The starting design was a 115-residue nanobody (VHH) directed at a bacterial polymerase nucleotidyl transferase domain-containing protein.

Target sequence: MNREKLVSTIKEILQSAGVKKAYLFGSFARDEKKYHDIDIAIKPPKEFSLLDLAHLENVLEGKTKKKIDLGTIDSIHPLVKQYARKDFVALL

Starting nanobody: QVQLQESGGGLVQAGGSLRLSCAASGSISSGYFMTWYRQAPGKQREWVATMTSSGSTTYASSVEGRFTLSRDNAKNTVYLQMNSLKPEDTAVYYCNLLEGDDSYWGQGTQVTVSS

Structure prediction before any mutation:
């Protein structure tokens, strides 16, 4: 599955889960030739549980056949502010 | 295997209300996303609203405050209450169930809002 199809598949899955805001970051977002996982940050829908987040990650991995590192924007923001904000690519 | 059946569509005057149902048959896991989409003629499919198995709900800005999701777990049915309908809401409404690696779609139900 090429990058364009991977991105479109990820967008469709995130939309179907009710996610309105999401970003790629890390090596995949930088379009690096080698990456270990696809890093995704979402703004979770209201009352989105940890189980909903885990289920979404599992669906993403099953459909893309790639390792997915799924997190929320708030949990990533403080750690990433210095280093990875330049890498953010809007998905939704 | 899961099959989805939408119902409740029809013709209504602007300002009116309709209640759509999406009934699921078959075995559903404990983790899923149930989503309403709509498609007007000549337009791309538009996301409307999603309910998670935990009960979280999310709405498109175009329908927020007018449309409300609810569900009856005993009947495996999700409802979309559509109030204050506008001609712009005219479309075929589809329900989608995303569960594990699988995506299931209903046949769609027509909603027509006359001015």
């Amino acid at each position: 599955m090429n990058r364009e199809k991977l991105v479109s598949t990820i967008k469709e899955i995130l939309q179907s889960a009710g996610v309105k805001k999401a970003y790629l970051f890390g090596s995949f977002a930088r379009d690096e030739k080698k990456y270990h996982d696809i890093d995704i940050a979402i703004k979770p829908p209201k009352e989105f549980s940890l189980l909903d987040l885990a289920h979404l990650e599992n669906v993403l991995e099953g459909k893309t056949k790639k390792k997915i590192d799924l997190g929320t924007i708030d949990s990533i923001h403080p750690l990433v502010k210095q280093y990875a904000r330049k890498d953010f690519v809007a998905l939704l | 295997q899961v099959q989805l059946q939408e119902s409740g569509g029809g013709l209504v005057q602007a300002g009116g209300s309709l209640r759509l149902s999406c009934a699921a048959s078959g075995s559903i896991s404990s983790g899923y996303f149930m989503t309403w989409y709509r498609q007007a003629p000549g337009k791309q499919r538009e996301w409307v609203a999603t309910m998670t198995s935990s009960g979280s709900t999310t709405y498109a800005s175009s329908v927020e405050g007018r449309f409300t999701l609810s569900r009856d777990n005993a009947k495996n049915t999700v409802y979309l209450q559509m109030n204050s309908l506008k001609p712009e809401d005219t479309a075929v409404y589809y329900c989608n169930l995303l569960e594990g690696d699988d995506s299931y779609w209903g046949q769609g139900t027509q909603v027509t809002v006359s001015s």

The structures and binding outcomes here are all predictions, with no measurements behind them. Residues are numbered sequentially along each chain, not by an antibody scheme.

The nanobody sat across two helical stretches of the target and their neighbouring loops. Its F33, in CDR1, lay against target A17, F48, H55 and L56, while its T35 and framework Y37 hydrogen-bonded to target S16. In CDR2, binder T52 and S54 hydrogen-bonded to target D52. In CDR3, binder L98 rested on target V59, and binder D101 reached target G62 and K63. This design was the first lead.

## Mutant 1

With T57A, E99P and D101Y, the binder was predicted to hold the target about as firmly. In CDR3, P99 gained contact with target E12 and S16, while Y101 gave up target G62 and K63 for V59. CDR2 position 57 lost a marginal contact, and binder T35 lost its bond to target S16. Gains and losses perhaps cancelled, and the lead stayed.

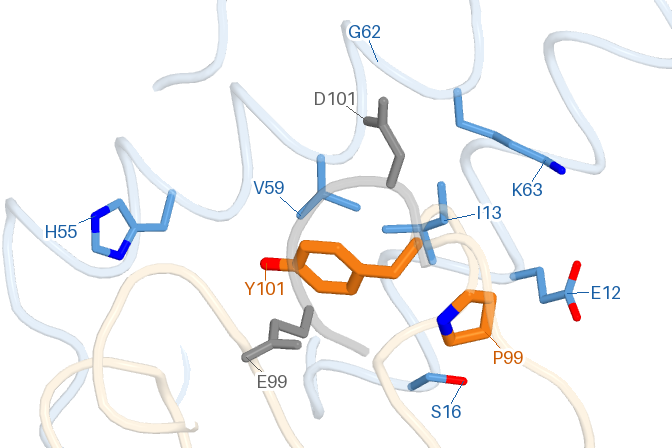
D101Y and E99P near target E12, S16, V59 and K63, with old side chains gray, new ones orange and target residues blue. The close-ups each come from a single predicted structure, whose polar contacts are dashed; the text goes by what most predictions agree on, which may be fewer bonds.

## Mutant 2

With T57A, E99P and D101G applied, predicted binding was greatly reduced. No reliable pose emerged, and the mutant was dropped. It differed from mutant 1 only at position 101, which implicated glycine in this background. Glycine may have loosened CDR3 while removing a side chain able to reach the target.

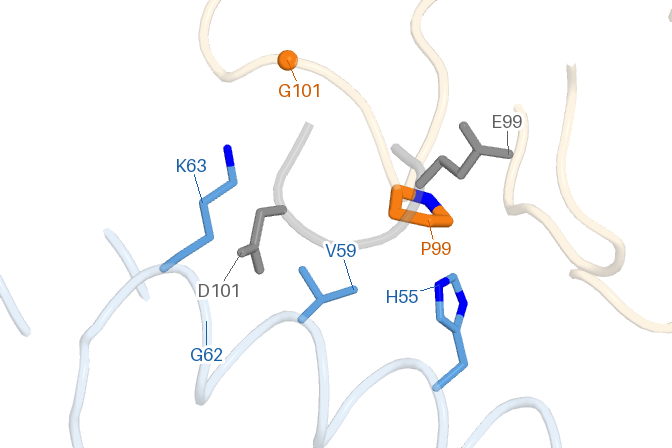
D101G and E99P, laid onto the lead's pose, near target V59, G62 and K63.

## Mutant 3

For S56A, Y59W and E99Y, computed binding went up, and this became the current lead. In CDR2, A56 gave up serine's hydrogen bond to the target K46 backbone and lay against target E47 and F48. Binder W59 kept the backbone bond to target K20, and Y99 in CDR3 made no lasting contact. Binder T35 and Y37 closed in on target S16, which may have helped, but no single substitution could be credited.

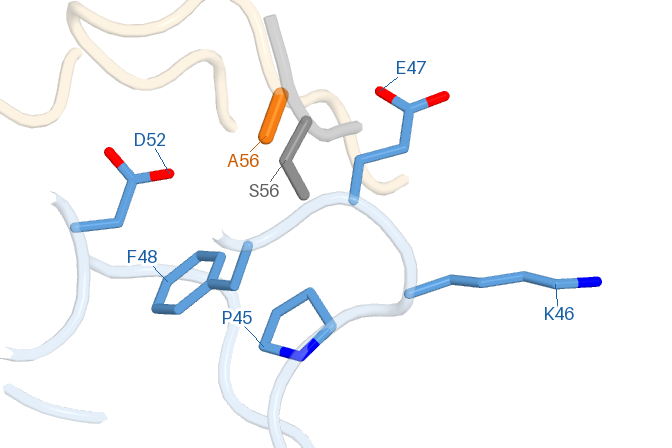
S56A beside target K46, E47 and F48.

## Mutant 4

Relative to the current lead, F33L, T52G and S53T greatly weakened the predicted association. The mutant could not be placed reliably and was discarded. Binder F33 had covered the patch around target F48, and binder T52 had touched F48 and bonded to target D52. Shrinking both plausibly hollowed out the interface. Binder S53 had been peripheral.

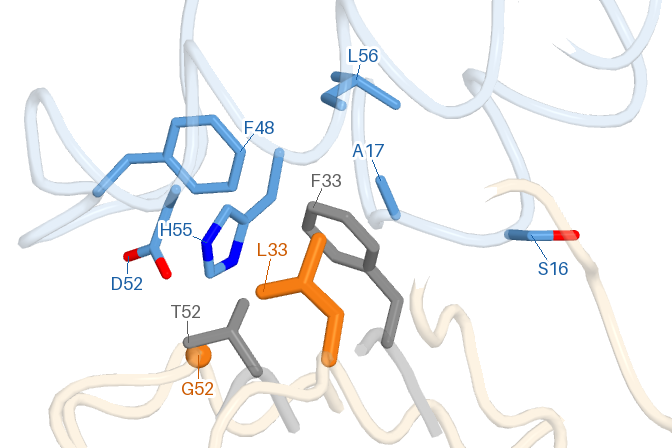
F33L and T52G near target A17, F48, D52 and L56.

## Mutant 5

With G31L, T50E and G100I, the modelled binder held the target far less firmly. It found no dependable pose and was set aside. Binder T50, in CDR2, had fitted against target A17 and G18, where a longer, charged glutamate would probably be hard to bury. The two glycines had only grazed target H55 and V59, but bulk there may have distorted CDR1 and CDR3.

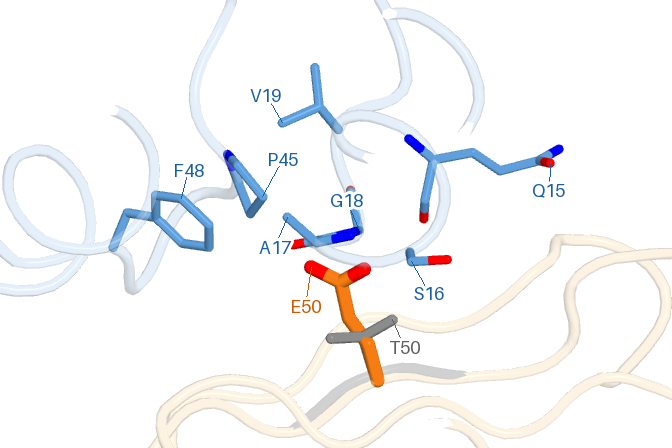
T50E, laid onto the lead's pose, near target A17 and G18.

## Mutant 6

With T35Y, T58Y and D101Q applied, binding was presumably much reduced. The pose became uncertain, and the lead stood. Binder T35 had bonded to the target S16 backbone, T58 had rested on target P45, and D101 had formed a salt bridge with target K65. The tyrosines may have crowded their sites, and glutamine removed the charge pairing.

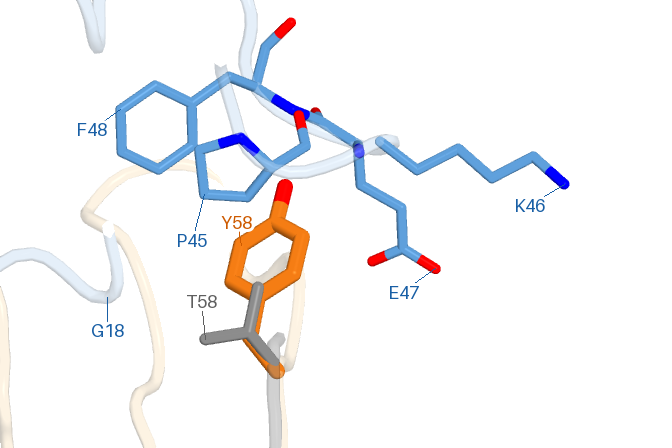
T58Y, laid onto the lead's pose, near target G18, P45 and F48.

## Mutant 7

For S30A, L98A and S103N, predicted binding went down sharply. No binding mode was clear, and none of the three was kept. Binder L98 had nestled among target I13, S16, A17 and V59, so alanine probably left a hydrophobic gap. The serines, in CDR1 and CDR3, had only skimmed target H55 and K63.

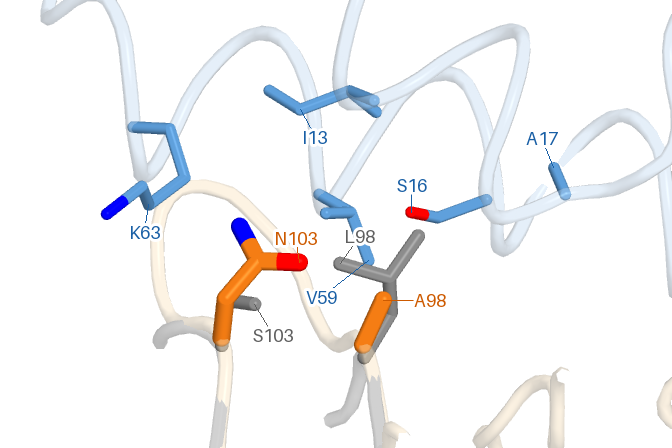
L98A and S103N, laid onto the lead's pose, near target I13, A17, V59 and K63.

## Mutant 8

Against the current lead, T52V, L98I and D102H greatly weakened the computed association. The mutant lacked a trustworthy pose and was dropped. Valine resembles threonine in shape but has no hydroxyl for target D52. Isoleucine branches nearer the backbone than leucine and may have fitted poorly between target I13 and V59. Binder D102 had been only loosely near target K63.

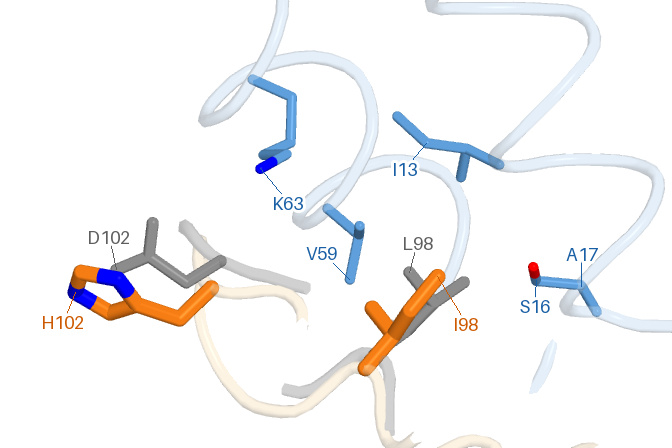
L98I and D102H near target I13, A17, V59 and K63.

## Mutant 9

With T57S, the binder was expected to hold the target about as firmly. Its backbone bond to target E47 gave way to a glancing contact with K46, while binder F33 picked up target D52. Threonine's methyl group seemed to matter little here, and the lead was unchanged.

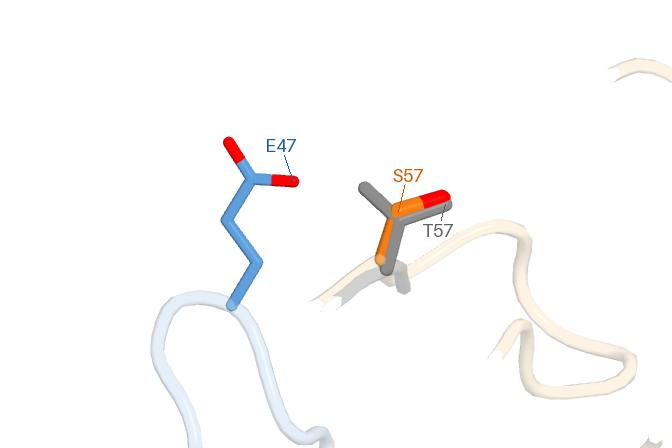
T57S beside target E47.

## Mutant 10

With F33L, L98I and D102L applied, modelled binding was heavily reduced. No convincing pose remained, and the lead stood. Both main hydrophobic contacts, around target F48 and V59, were altered together, and binder D102 lost its charge near target K63. Keeping these positions hydrophobic may not be enough without the original shapes.

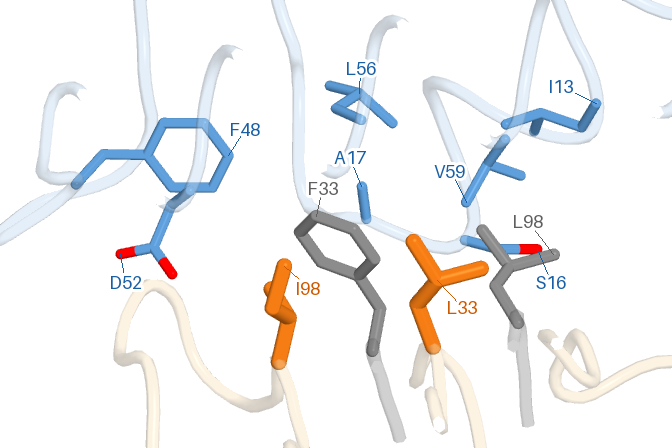
F33L and L98I near target I13, A17, F48 and V59.

## Mutant 11

For G31R, T35L and A56S, expected binding fell steeply. The mutant had no well-defined placement and was discarded. Serine at binder position 56, beside target F48, had been tolerated in the starting design, so suspicion fell on CDR1. Leucine lacked the hydroxyl that binder T35 offered target S16, and arginine added bulk and charge near target H55.

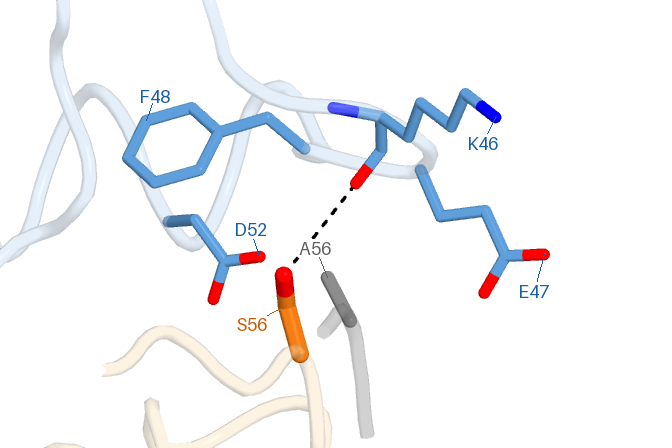
A56S beside target K46, E47 and F48.

## Mutant 12

Compared with the current lead, G31E, S53D and T58D greatly weakened the predicted association. The pose was unresolved, and all three were dropped. Binder S53 had lain near target D52, which could repel an aspartate. Binder T58 had rested on nonpolar target P45, an unpromising partner for a charge, and E31 added further acid near target H55.

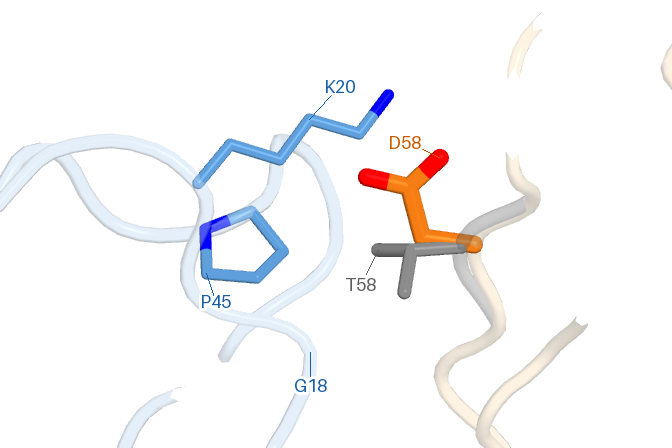
T58D, laid onto the lead's pose, near target G18, K20 and P45.

## Mutant 13

With T35R alone, the binder was computed to hold the target far less firmly. It no longer docked reliably, and the lead was retained. Threonine had sat snugly against target S16 and bonded to its backbone, probably leaving no room for arginine. The tyrosine and leucine mutants were also consistent with a site needing a small polar residue.

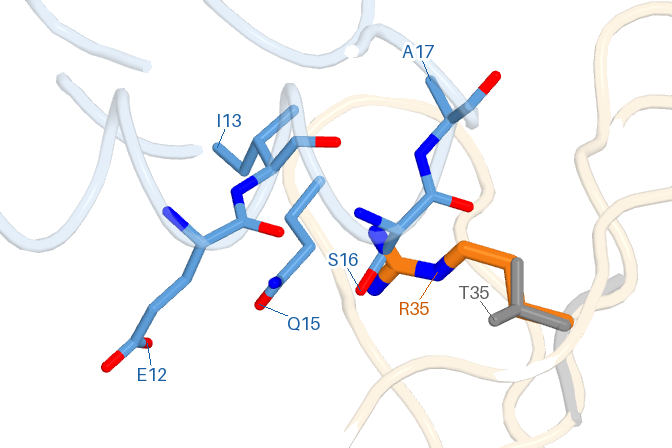
T35R, laid onto the lead's pose, near target Q15, S16 and A17.

## Mutant 14

With G31N, F33A and S54N applied, binding was presumably far weaker. No pose could be trusted, and the mutant was set aside. Alanine removed the binder ring that had covered target A17, F48, H55 and L56. Asparagine may have disturbed the bond from binder S54 to target D52, while position 31 had made little contact.

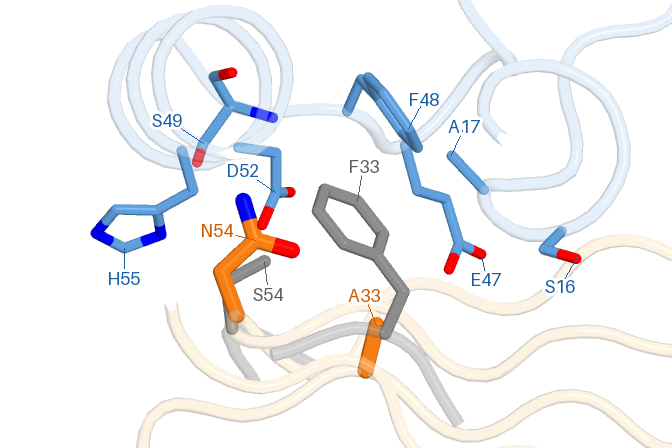
F33A and S54N, laid onto the lead's pose, near target A17, F48, D52 and H55.

## Mutant 15

For T50I, G55S and L98R, modelled binding dropped sharply. The placement was uncertain, and the lead stayed. Arginine would bring a charge into the largely nonpolar site at target I13, A17 and V59, and isoleucine may have crowded target A17 and G18. Binder G55, in CDR2, had only brushed target E47.

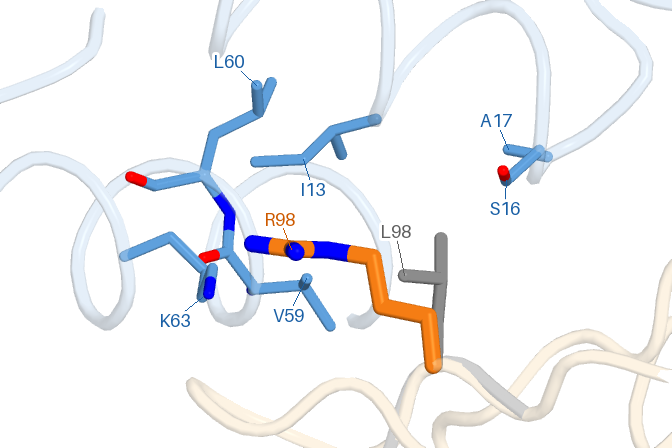
L98R, laid onto the lead's pose, near target I13, A17 and V59.

## Mutant 16

Relative to the current lead, F33Q, T58W and S103T greatly weakened the expected association. The mutant settled into no clear pose and was dropped. Polar glutamine was probably a poor replacement for the ring against target F48 and L56, and tryptophan may have been too large beside target P45. Binder position 103 had been at the fringe, near target K63.

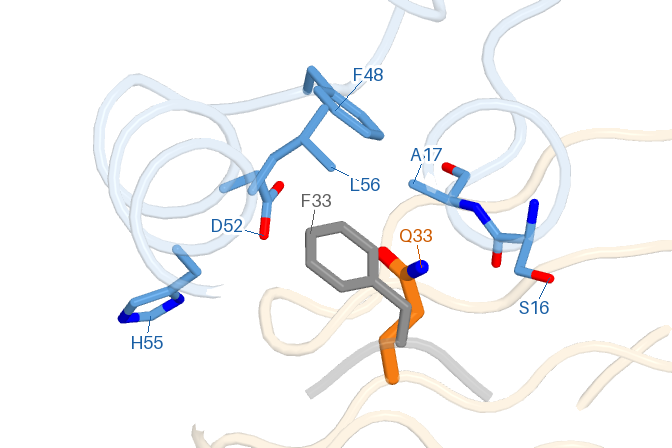
F33Q, laid onto the lead's pose, near target A17, F48, H55 and L56.

## Mutant 17

With G31S, the binder was predicted to hold the target much more firmly, and this became the current lead. Like glycine, serine only grazed target H55, so its own contacts did not explain the gain. Elsewhere, binder G100 gained backbone hydrogen bonds to target H55 and N58, and binder F33 reached target D52, though some CDR2 contacts lapsed. Serine may have steadied CDR1 without the bulk of the other residues tried there, all of which came with further substitutions.

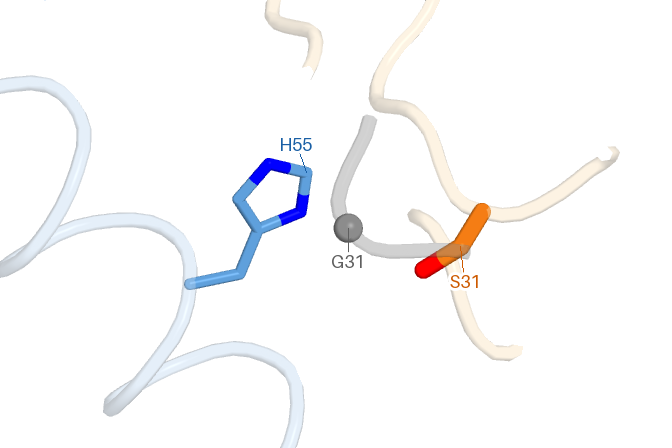
G31S beside target H55.

## Mutant 18

With S53V, D101R and S103T applied, predicted binding was enhanced, and all three were kept. Binder S53 had hardly reached the target, whereas V53 lay against target L51 and H55 and bonded through its backbone to D52. Binder R101 kept contact with target G62, hydrogen-bonded to N58 and reached E61, whose charge suits arginine. Binder T103 settled against target I13 and K63. These additions plausibly outweighed losses such as the bond from binder G100 to target H55, though their separate shares were unknown.

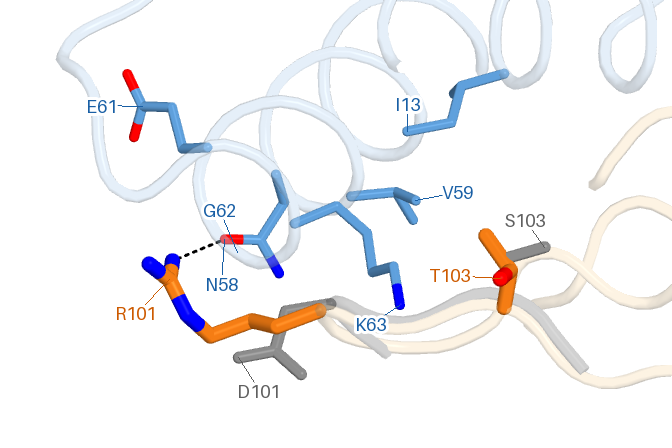
D101R and S103T near target I13, N58, E61, G62 and K63.

## The final design

Mutant 18 was the best overall, with a confidently modelled interface and predicted binding far above the start. It carried G31S, S53V, S56A, Y59W, E99Y, D101R and S103T.

Final nanobody: QVQLQESGGGLVQAGGSLRLSCAASGSISSSYFMTWYRQAPGKQREWVATMTVSGATTWASSVEGRFTLSRDNAKNTVYLQMNSLKPEDTAVYYCNLLYGRDTYWGQGTQVTVSS

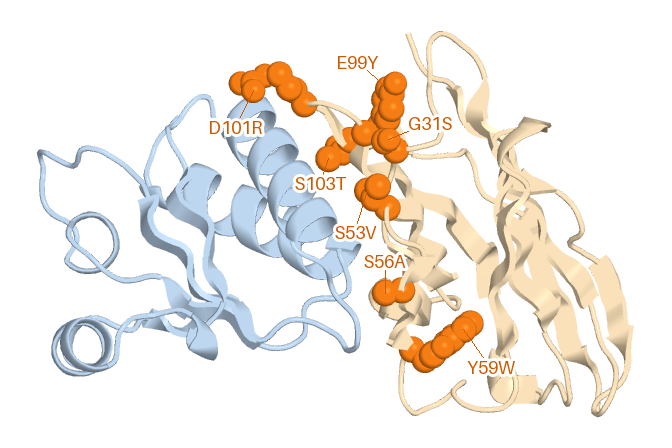
The final complex, with the target pale blue, the binder pale orange and side chains that differ from the start as orange spheres.

## What the target wants

The predictions favored two hydrophobic anchors: binder F33 against target A17, F48, H55 and L56, and binder L98 among target I13, A17 and V59. Every mutant replacing either fared far worse, although always with other substitutions present.

Around these anchors, they favored compact polar side chains: binder T35 at target S16, supported by Y37 and N96, binder T50 at target A17 and G18, and the hydroxyls of binder T52 and S54 at target D52. Serine at binder position 31 gave the one gain traceable to a single substitution. At the edges, the favored combination was binder V53 by target L51, R101 by target N58 and E61, and T103 by target I13. Salt bridges from binder R45 to target E12 and binder D102 to target K63 completed the interface.

The predictions argued most directly against arginine at binder position 35 and, in the background tested, glycine at 101. More tentatively, they disfavored shrinking or reshaping the anchors, burying charge at 50 or 98, large rings at 58, and acidic residues near target D52.